# Editing a nanobody against a cyclophilin-like protein

The target is a cyclophilin-like domain-containing protein from Bacillota, and the sequence used here may be just one domain of it. The site spans strands and loops, mixing aromatic rings and prolines with acidic side chains.

Target sequence: MKIRVTNNDLTIDYELNDSSAAKDLFSQLPITTEIKNYSDDEKIFYPKELDTSSTPSANAQAGDLGYFAPWGDVVLYYKDFGSYPGLYVLGKVINGKDNIEKLSGQVTISKLD

Starting nanobody: QVKLQQSGGGLVQPGGSLRLSCAASESVFSLSILGWYRQAPGNQRELVATINPNGYTKYADSVKGRFTISRDNAKNTVYLQMNNLEPGDTAVYYCNLKYYDRGVPPKDYWGQGTQVTVSS

Co-folded model of the target and the binder:
Amino acid sequence: MKIRVTNNDLTIDYELNDSSAAKDLFSQLPITTEIKNYSDDEKIFYPKELDTSSTPSANAQAGDLGYFAPWGDVVLYYKDFGSYPGLYVLGKVINGKDNIEKLSGQVTISKLD
Amino acid sequence: QVKLQQSGGGLVQPGGSLRLSCAASESVFSLSILGWYRQAPGNQRELVATINPNGYTKYADSVKGRFTISRDNAKNTVYLQMNNLEPGDTAVYYCNLKYYDRGVPPKDYWGQGTQVTVSS
Repeated sequence: MKIRVTNNDLTIDYELNDSSAAKDLFSQLPITTEIKNYSDDEKIFYPKELDTSSTPSANAQAGDLGYFAPWGDVVLYYKDFGSYPGLYVLGKVINGKDNIEKLSGQVTISKLD
Repeated sequence: QVKLQQSGGGLVQPGGSLRLSCAASESVFSLSILGWYRQAPGNQRELVATINPNGYTKYADSVKGRFTISRDNAKNTVYLQMNNLEPGDTAVYYCNLKYYDRGVPPKDYWGQGTQVTVSS
């Protein structure tokens, strides 16, 4: 499963893992939403709730796509973070890693497969 | 330190309604999971409802369709609307605030409790 995040200027592509939450995210696409900054290491957006029942915990590194179940946000990491209770990994960047930190405004998340 | 102030309990007849309120003293409310729990005498405390920062709700099966959790981030207040009350809903109700923020140790806060009594 591959996805694209774009704001008409910048594009980032991810390969999703085979987890329950990754499959749930994929099934909700396309999503048009506002990308938000959080801290100095994350870009975030809010899907409908993802099923984390068979989803691996994150050891988040730059380029990882995460899901933070307590807030219900998908996280685009552009710096290393590590682990935290309720933080899961959904996938990893395959294109546009350097665009993550620059991403802003309204984005569309869509299927590439 | 987060303080949670509850209000709105009391005595009601079966089939009646009550609205519980819980106001937080702190701005972390909007990033927190809010919940209502209840405990009847001799029982364990049980989950009634939660609402996450994204607005997603979960309910105990015993209250689905009768209870509604909601939040007002501008007032730092979580509500539980309880309709069609039954004697089995009699308990002390506790509001709960769970603060999970990446890079900060998780924090868990409880209100003082409010009695709800449903009797014929």

Residues are numbered sequentially along each chain, not by an antibody scheme. All structures and outcomes here are computed rather than measured, so real binding may differ.

At the start, all three of the nanobody's binding loops, the CDRs, converge on target P70 and W71. CDR2 also reaches target Y46 and E49. CDR3 lies against target F68, Y84 and P85, and its R102 forms salt bridges with target E42 and D73. Each mutant is built from the running best, initially this nanobody, and compared with it.

Mutant 1. P53->V in CDR2 is predicted to leave binding about the same. Valine rests against target W71 as proline does, and its backbone, which now has an NH, hydrogen-bonds to that of target P70. Meanwhile, binder L31 loses its backbone hydrogen bond to target W71, so gain and loss may cancel. The running best is unchanged.

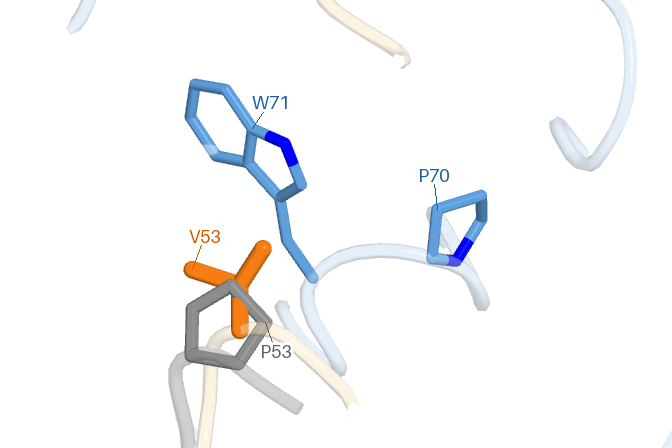
P53->V beside target P70 and W71, with the old side chain gray, the new one orange and target residues blue. These views use one predicted model apiece and draw its polar contacts as dashes; the description keeps to bonds found in a majority of the models.

Mutant 2. V104->G in CDR3 is predicted to weaken binding and is dropped. Valine hydrogen-bonds to target Y84 through its backbone, which glycine could also do, yet the mutant cannot be placed reliably on the target. The contacts do not explain this result.

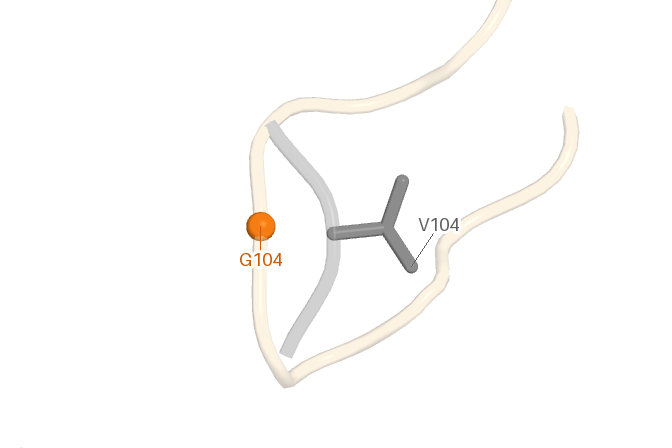
V104->G, with no target residue near enough to be drawn.

Mutant 3. Y56->K in CDR2, together with R102->K, V104->A and P106->F in CDR3, weakens predicted binding. The old residues supply a hydrogen bond to target E49, salt bridges to target E42 and D73, and contacts around target Y84 and P85. No dependable model shows where their replacements sit, and no single edit can be blamed.

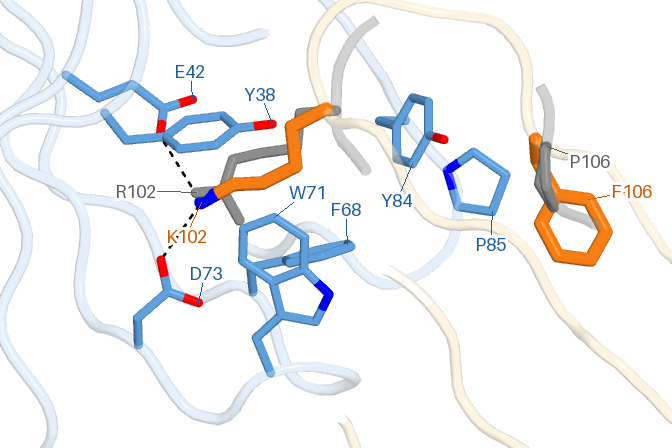
R102->K and P106->F among target E42, W71, D73, Y84 and P85.

Mutant 4. L31->F, N54->T, Y100->H and D101->L, spread over all three CDRs, are predicted to weaken binding. In the running best, Y100 lies against target F68, P70 and Y84, and D101 hydrogen-bonds to target Y38. A smaller ring and a nonpolar leucine may serve those partners poorly, but the new arrangement is uncertain and the other edits could also contribute.

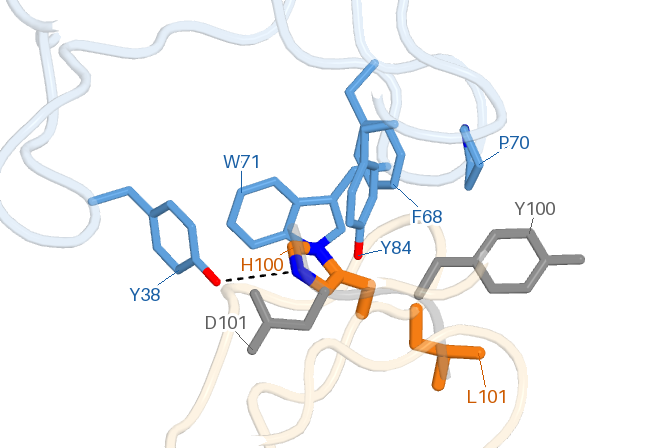
Y100->H and D101->L near target Y38, F68, P70, W71 and Y84.

Mutant 5. With Y56->F in CDR2 and Y100->G in CDR3, binding is expected to weaken. The first edit removes the hydroxyl available to target E49, and the second strips away the ring lying against target F68, P70 and Y84. Losing that much nonpolar surface is a plausible cause, though neither edit is isolated and the modelled complex is unreliable.

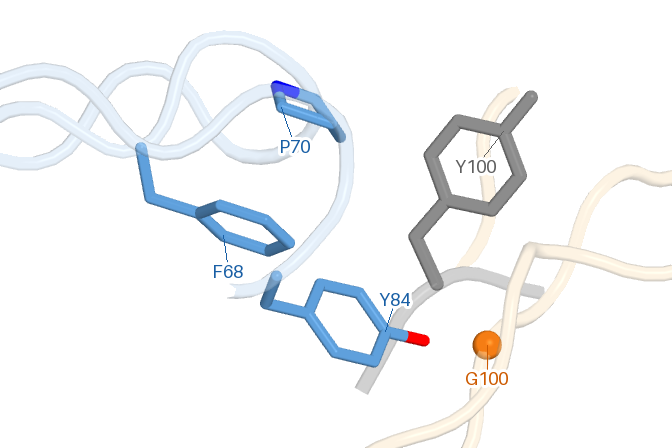
Y100->G, overlaid on the earlier design's pose, with target F68, P70 and Y84.

Mutant 6. P53->L and N54->F in CDR2, plus Y100->D and D101->S in CDR3, are predicted to weaken binding. The old CDR2 pair touches target W71 and Y46, while the CDR3 pair spans a largely aromatic patch. Charged aspartate seems a poor substitute for tyrosine there, but with four edits and no trustworthy placement, the cause stays open.

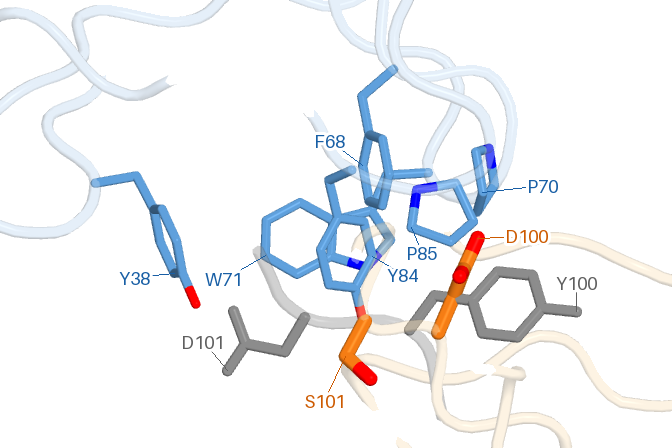
Y100->D and D101->S, overlaid on the earlier design's pose, near target Y38, F68, P70 and Y84.

Mutant 7. P106->K in CDR3 weakens predicted binding, leaving the starting nanobody as the running best. Proline nestles against target Y84 and P85, whereas the lysine mutant has no well-defined position. A compact, rigid ring probably suits those target rings better than a long, charged chain, and it may also steady the loop.

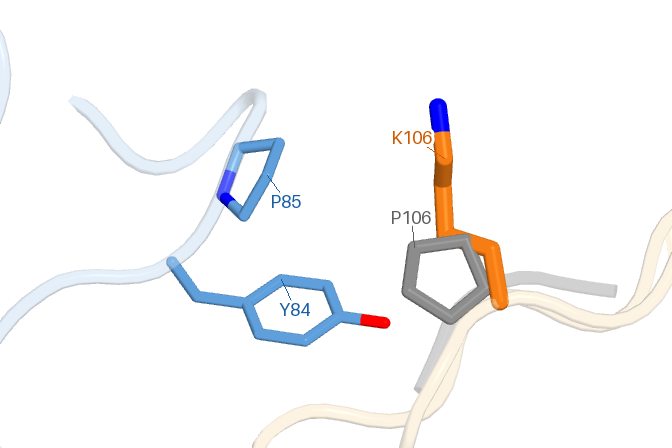
P106->K next to target Y84 and P85.

Mutant 8. P53->V and N54->S in CDR2, with R102->K and G103->K in CDR3, are predicted to strengthen binding greatly. V53 makes a backbone-to-backbone hydrogen bond with target P70. S54 trades asparagine's contact with target Y46 for a hydrogen bond to the backbone of target W71, and binder N52 gains one to the backbone of target A69. K102 keeps the salt bridges to target E42 and D73. Where glycine only grazes the target, K103 hydrogen-bonds to target S39 and pairs with target D41. Binder K58 loses its salt bridge to target E49, and binder D101 leaves target W71 and now bonds to target Y38 through its backbone. Better backbone pairing and charge matching may outweigh the losses, though no edit can take the credit alone. All four enter the running best.

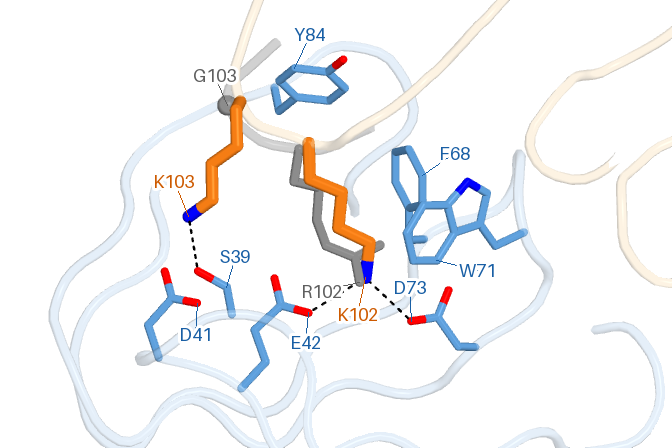
R102->K and G103->K with target S39, D41, E42, W71 and D73.

Mutant 9. Y100->W and K102->N, both in CDR3, are predicted to weaken binding sharply. Short, neutral asparagine cannot replace lysine's salt bridges to target E42 and D73, and tryptophan may be too bulky where tyrosine meets target F68 and P70. Either could matter, as the mutant yields no convincing complex.

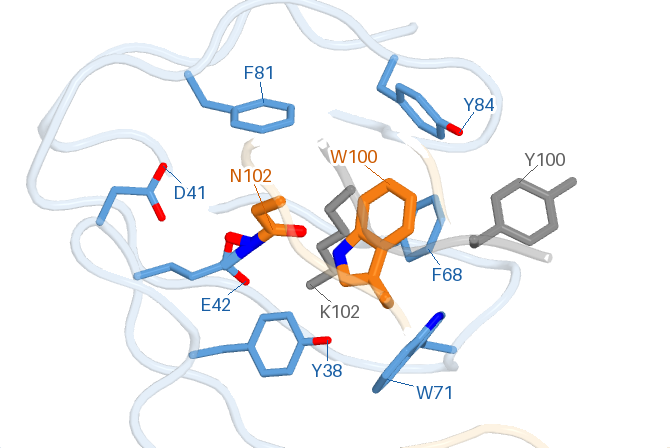
K102->N and Y100->W amid target Y38, E42, F68, W71 and Y84.

Mutant 10. After D101->W in CDR3, predicted binding is far weaker. The residue's backbone hydrogen bond switches from target Y38 to target Y84, and binder K103 gains contact with target F81. The large ring may shift the loop, but these modest changes do not account for so large a loss.

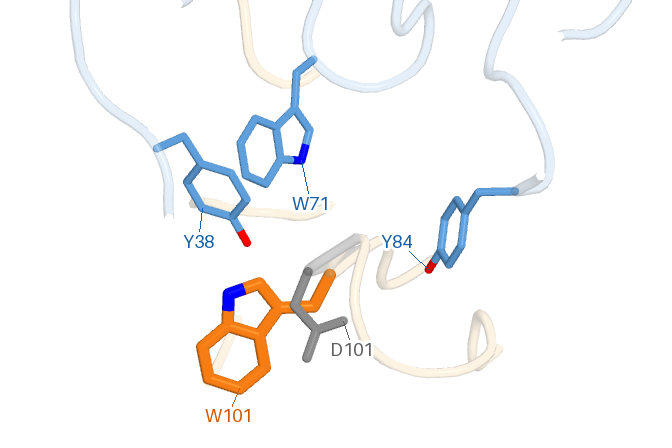
D101->W beside target Y38, W71 and Y84.

Mutant 11. Y56->F in CDR2 and V104->G in CDR3 are together predicted to strengthen binding, and both join the running best. By this stage Y56 leans on target E49 without a hydrogen bond, so its hydroxyl may be dispensable. F56 touches both target K48 and E49, perhaps along their carbon stems, while G104 retains the backbone bond to target Y84. Since V104->G alone is unfavorable in the starting nanobody, either its effect depends on its surroundings or F56 more than compensates.

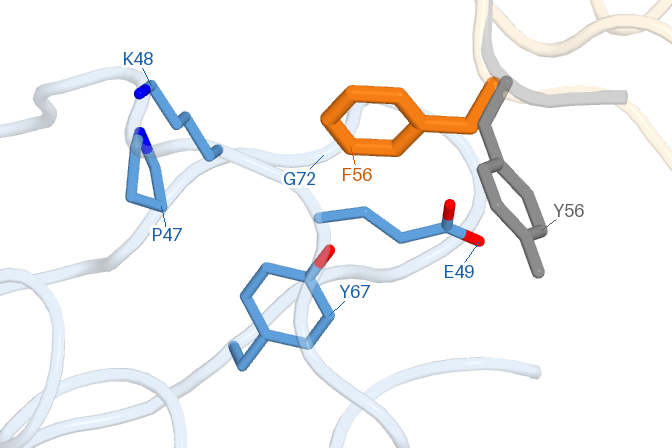
Y56->F near target P47, K48, E49, Y67 and G72.

Mutant 12. Pairing L31->N in CDR1 with K102->Y in CDR3 is expected to weaken binding severely. A polar group replaces the leucine against target W71, and the positive charge facing target E42 and D73 disappears. The new contacts are uncertain. As in mutant 9, the lost charge is a suspect, but a second edit clouds the reading.

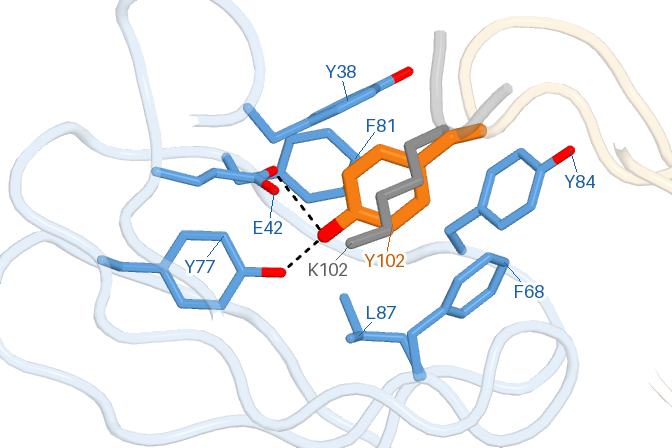
K102->Y among target Y38, E42, F68, F81 and Y84.

Mutant 13. L31->V in CDR1 is predicted to weaken binding. Leucine sits against target W71, whereas valine only brushes it. Both are nonpolar, which suggests that this position needs reach as well as a greasy surface.

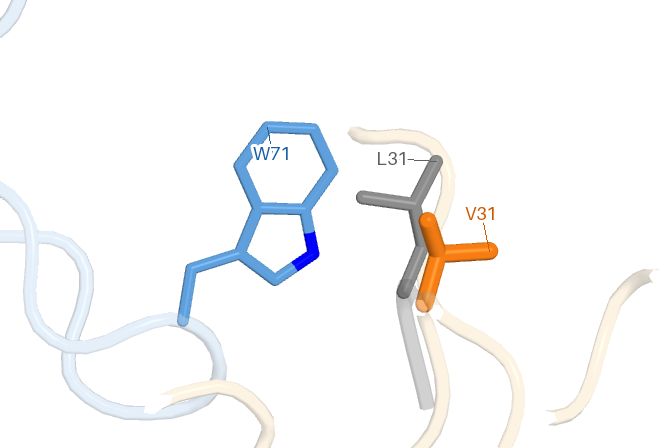
L31->V beside target W71.

Mutant 14. N52->Q in CDR2 weakens predicted binding by a wide margin. Asparagine hydrogen-bonds to the backbone of target A69 and lies against target P70. Glutamine offers the same amide one carbon farther out, yet gives no reliable fit, so the spacing here is probably tight.

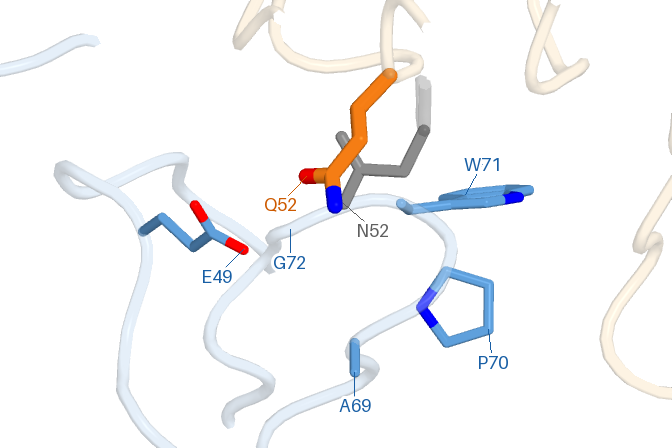
N52->Q with target E49, A69, P70, W71 and G72.

Mutant 15. S54->A in CDR2 is predicted to weaken binding greatly. The backbone-to-backbone hydrogen bond with target W71 survives, but the bond from serine's hydroxyl to that residue's backbone is gone. Because the edit removes only the hydroxyl, that bond is the likely reason serine fares better.

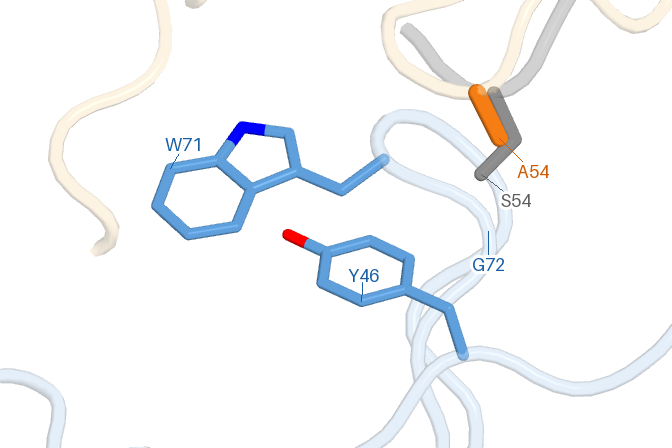
S54->A near target Y46, W71 and G72.

Mutant 16. With S54->W at the same position, binding is expected to be much weaker. Tryptophan lacks the hydroxyl that bonds to target W71 and is probably too large to sit so close to the target's backbone. Crowding remains an inference, since the mutant's placement is doubtful.

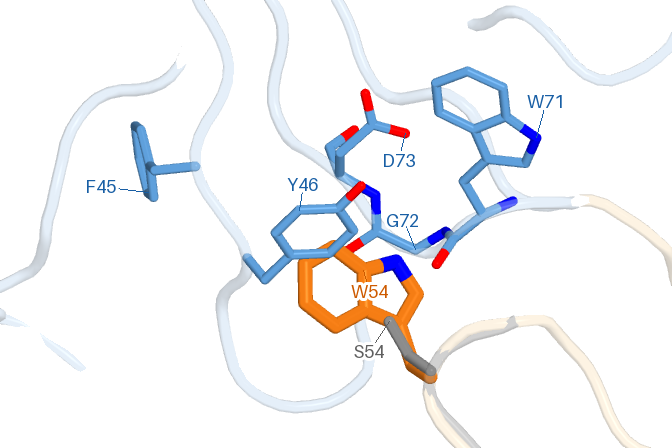
S54->W, overlaid on the earlier design's pose, with target F45, Y46, W71, G72 and D73.

Mutant 17. I33->F in CDR1 and S54->F in CDR2 are predicted to weaken binding steeply, so mutant 11 remains the running best. A bulky ring replaces the isoleucine against target P70, another replaces the serine bonded to target W71, and no credible complex emerges. Losing serine could be enough, which leaves the effect of F33 unknown.

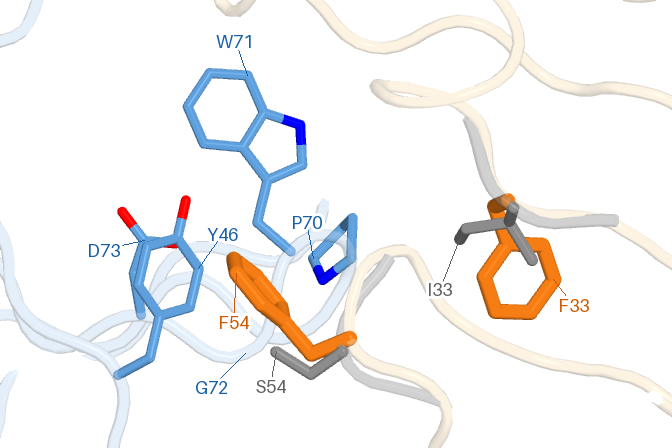
S54->F and I33->F, overlaid on the earlier design's pose, near target Y46, P70 and W71.

Mutant 18. I33->V in CDR1 is predicted to strengthen binding and is kept. Both branched side chains rest against target P70. Valine, one carbon smaller, may fit more comfortably, although the contacts themselves show no difference.

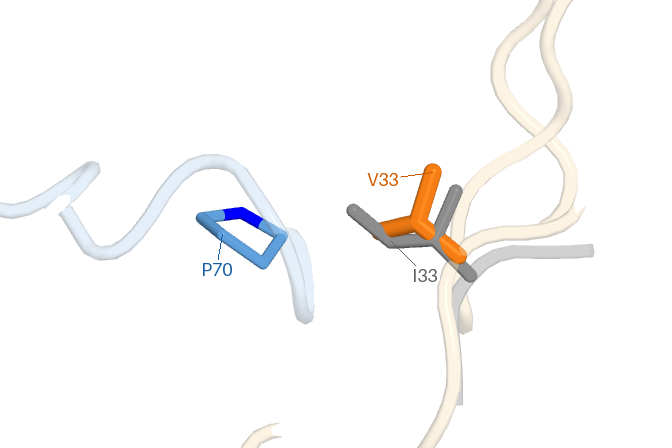
I33->V beside target P70.

Mutant 18 is the best design overall, with a confidently modelled interface and far stronger predicted binding than the start. It carries I33->V, P53->V, N54->S, Y56->F, R102->K, G103->K and V104->G.

Final nanobody: QVKLQQSGGGLVQPGGSLRLSCAASESVFSLSVLGWYRQAPGNQRELVATINVSGFTKYADSVKGRFTISRDNAKNTVYLQMNNLEPGDTAVYYCNLKYYDKKGPPKDYWGQGTQVTVSS

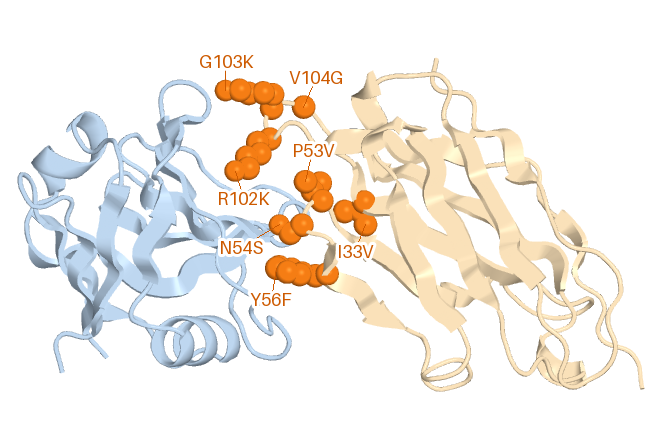
The final complex, with the target pale blue, the binder pale orange and side chains that differ from the start as orange spheres.

The predictions favor a binder that grips the target's A69 to W71 loop by both backbone and side chains. Short polar residues, binder N52 and S54, hydrogen-bond to that loop's backbone, helped by the backbones of V53 and S54. Nonpolar residues of suitable length cover its rings: binder L31 and V53 on target W71, and compact V33 on target P70. Nearby, binder F56 lays a ring against target K48 and E49.

In CDR3, the favored designs keep a positive side chain at 102 for target E42 and D73, tyrosine at 100 for target F68, P70 and Y84, and proline at 106 for target P85. Binder D101 and G104 bond through their backbones to target Y38 and Y84. Binder K103 is retained, but it is not among the final contacts, so its role is less certain.

The predictions argue against lengthening binder N52, shortening L31, removing the hydroxyl of S54, putting large rings at 54 or 101, or replacing P106 with lysine. They also disfavor losing the charge at 102 or the tyrosine at 100, though that evidence comes only from combined edits.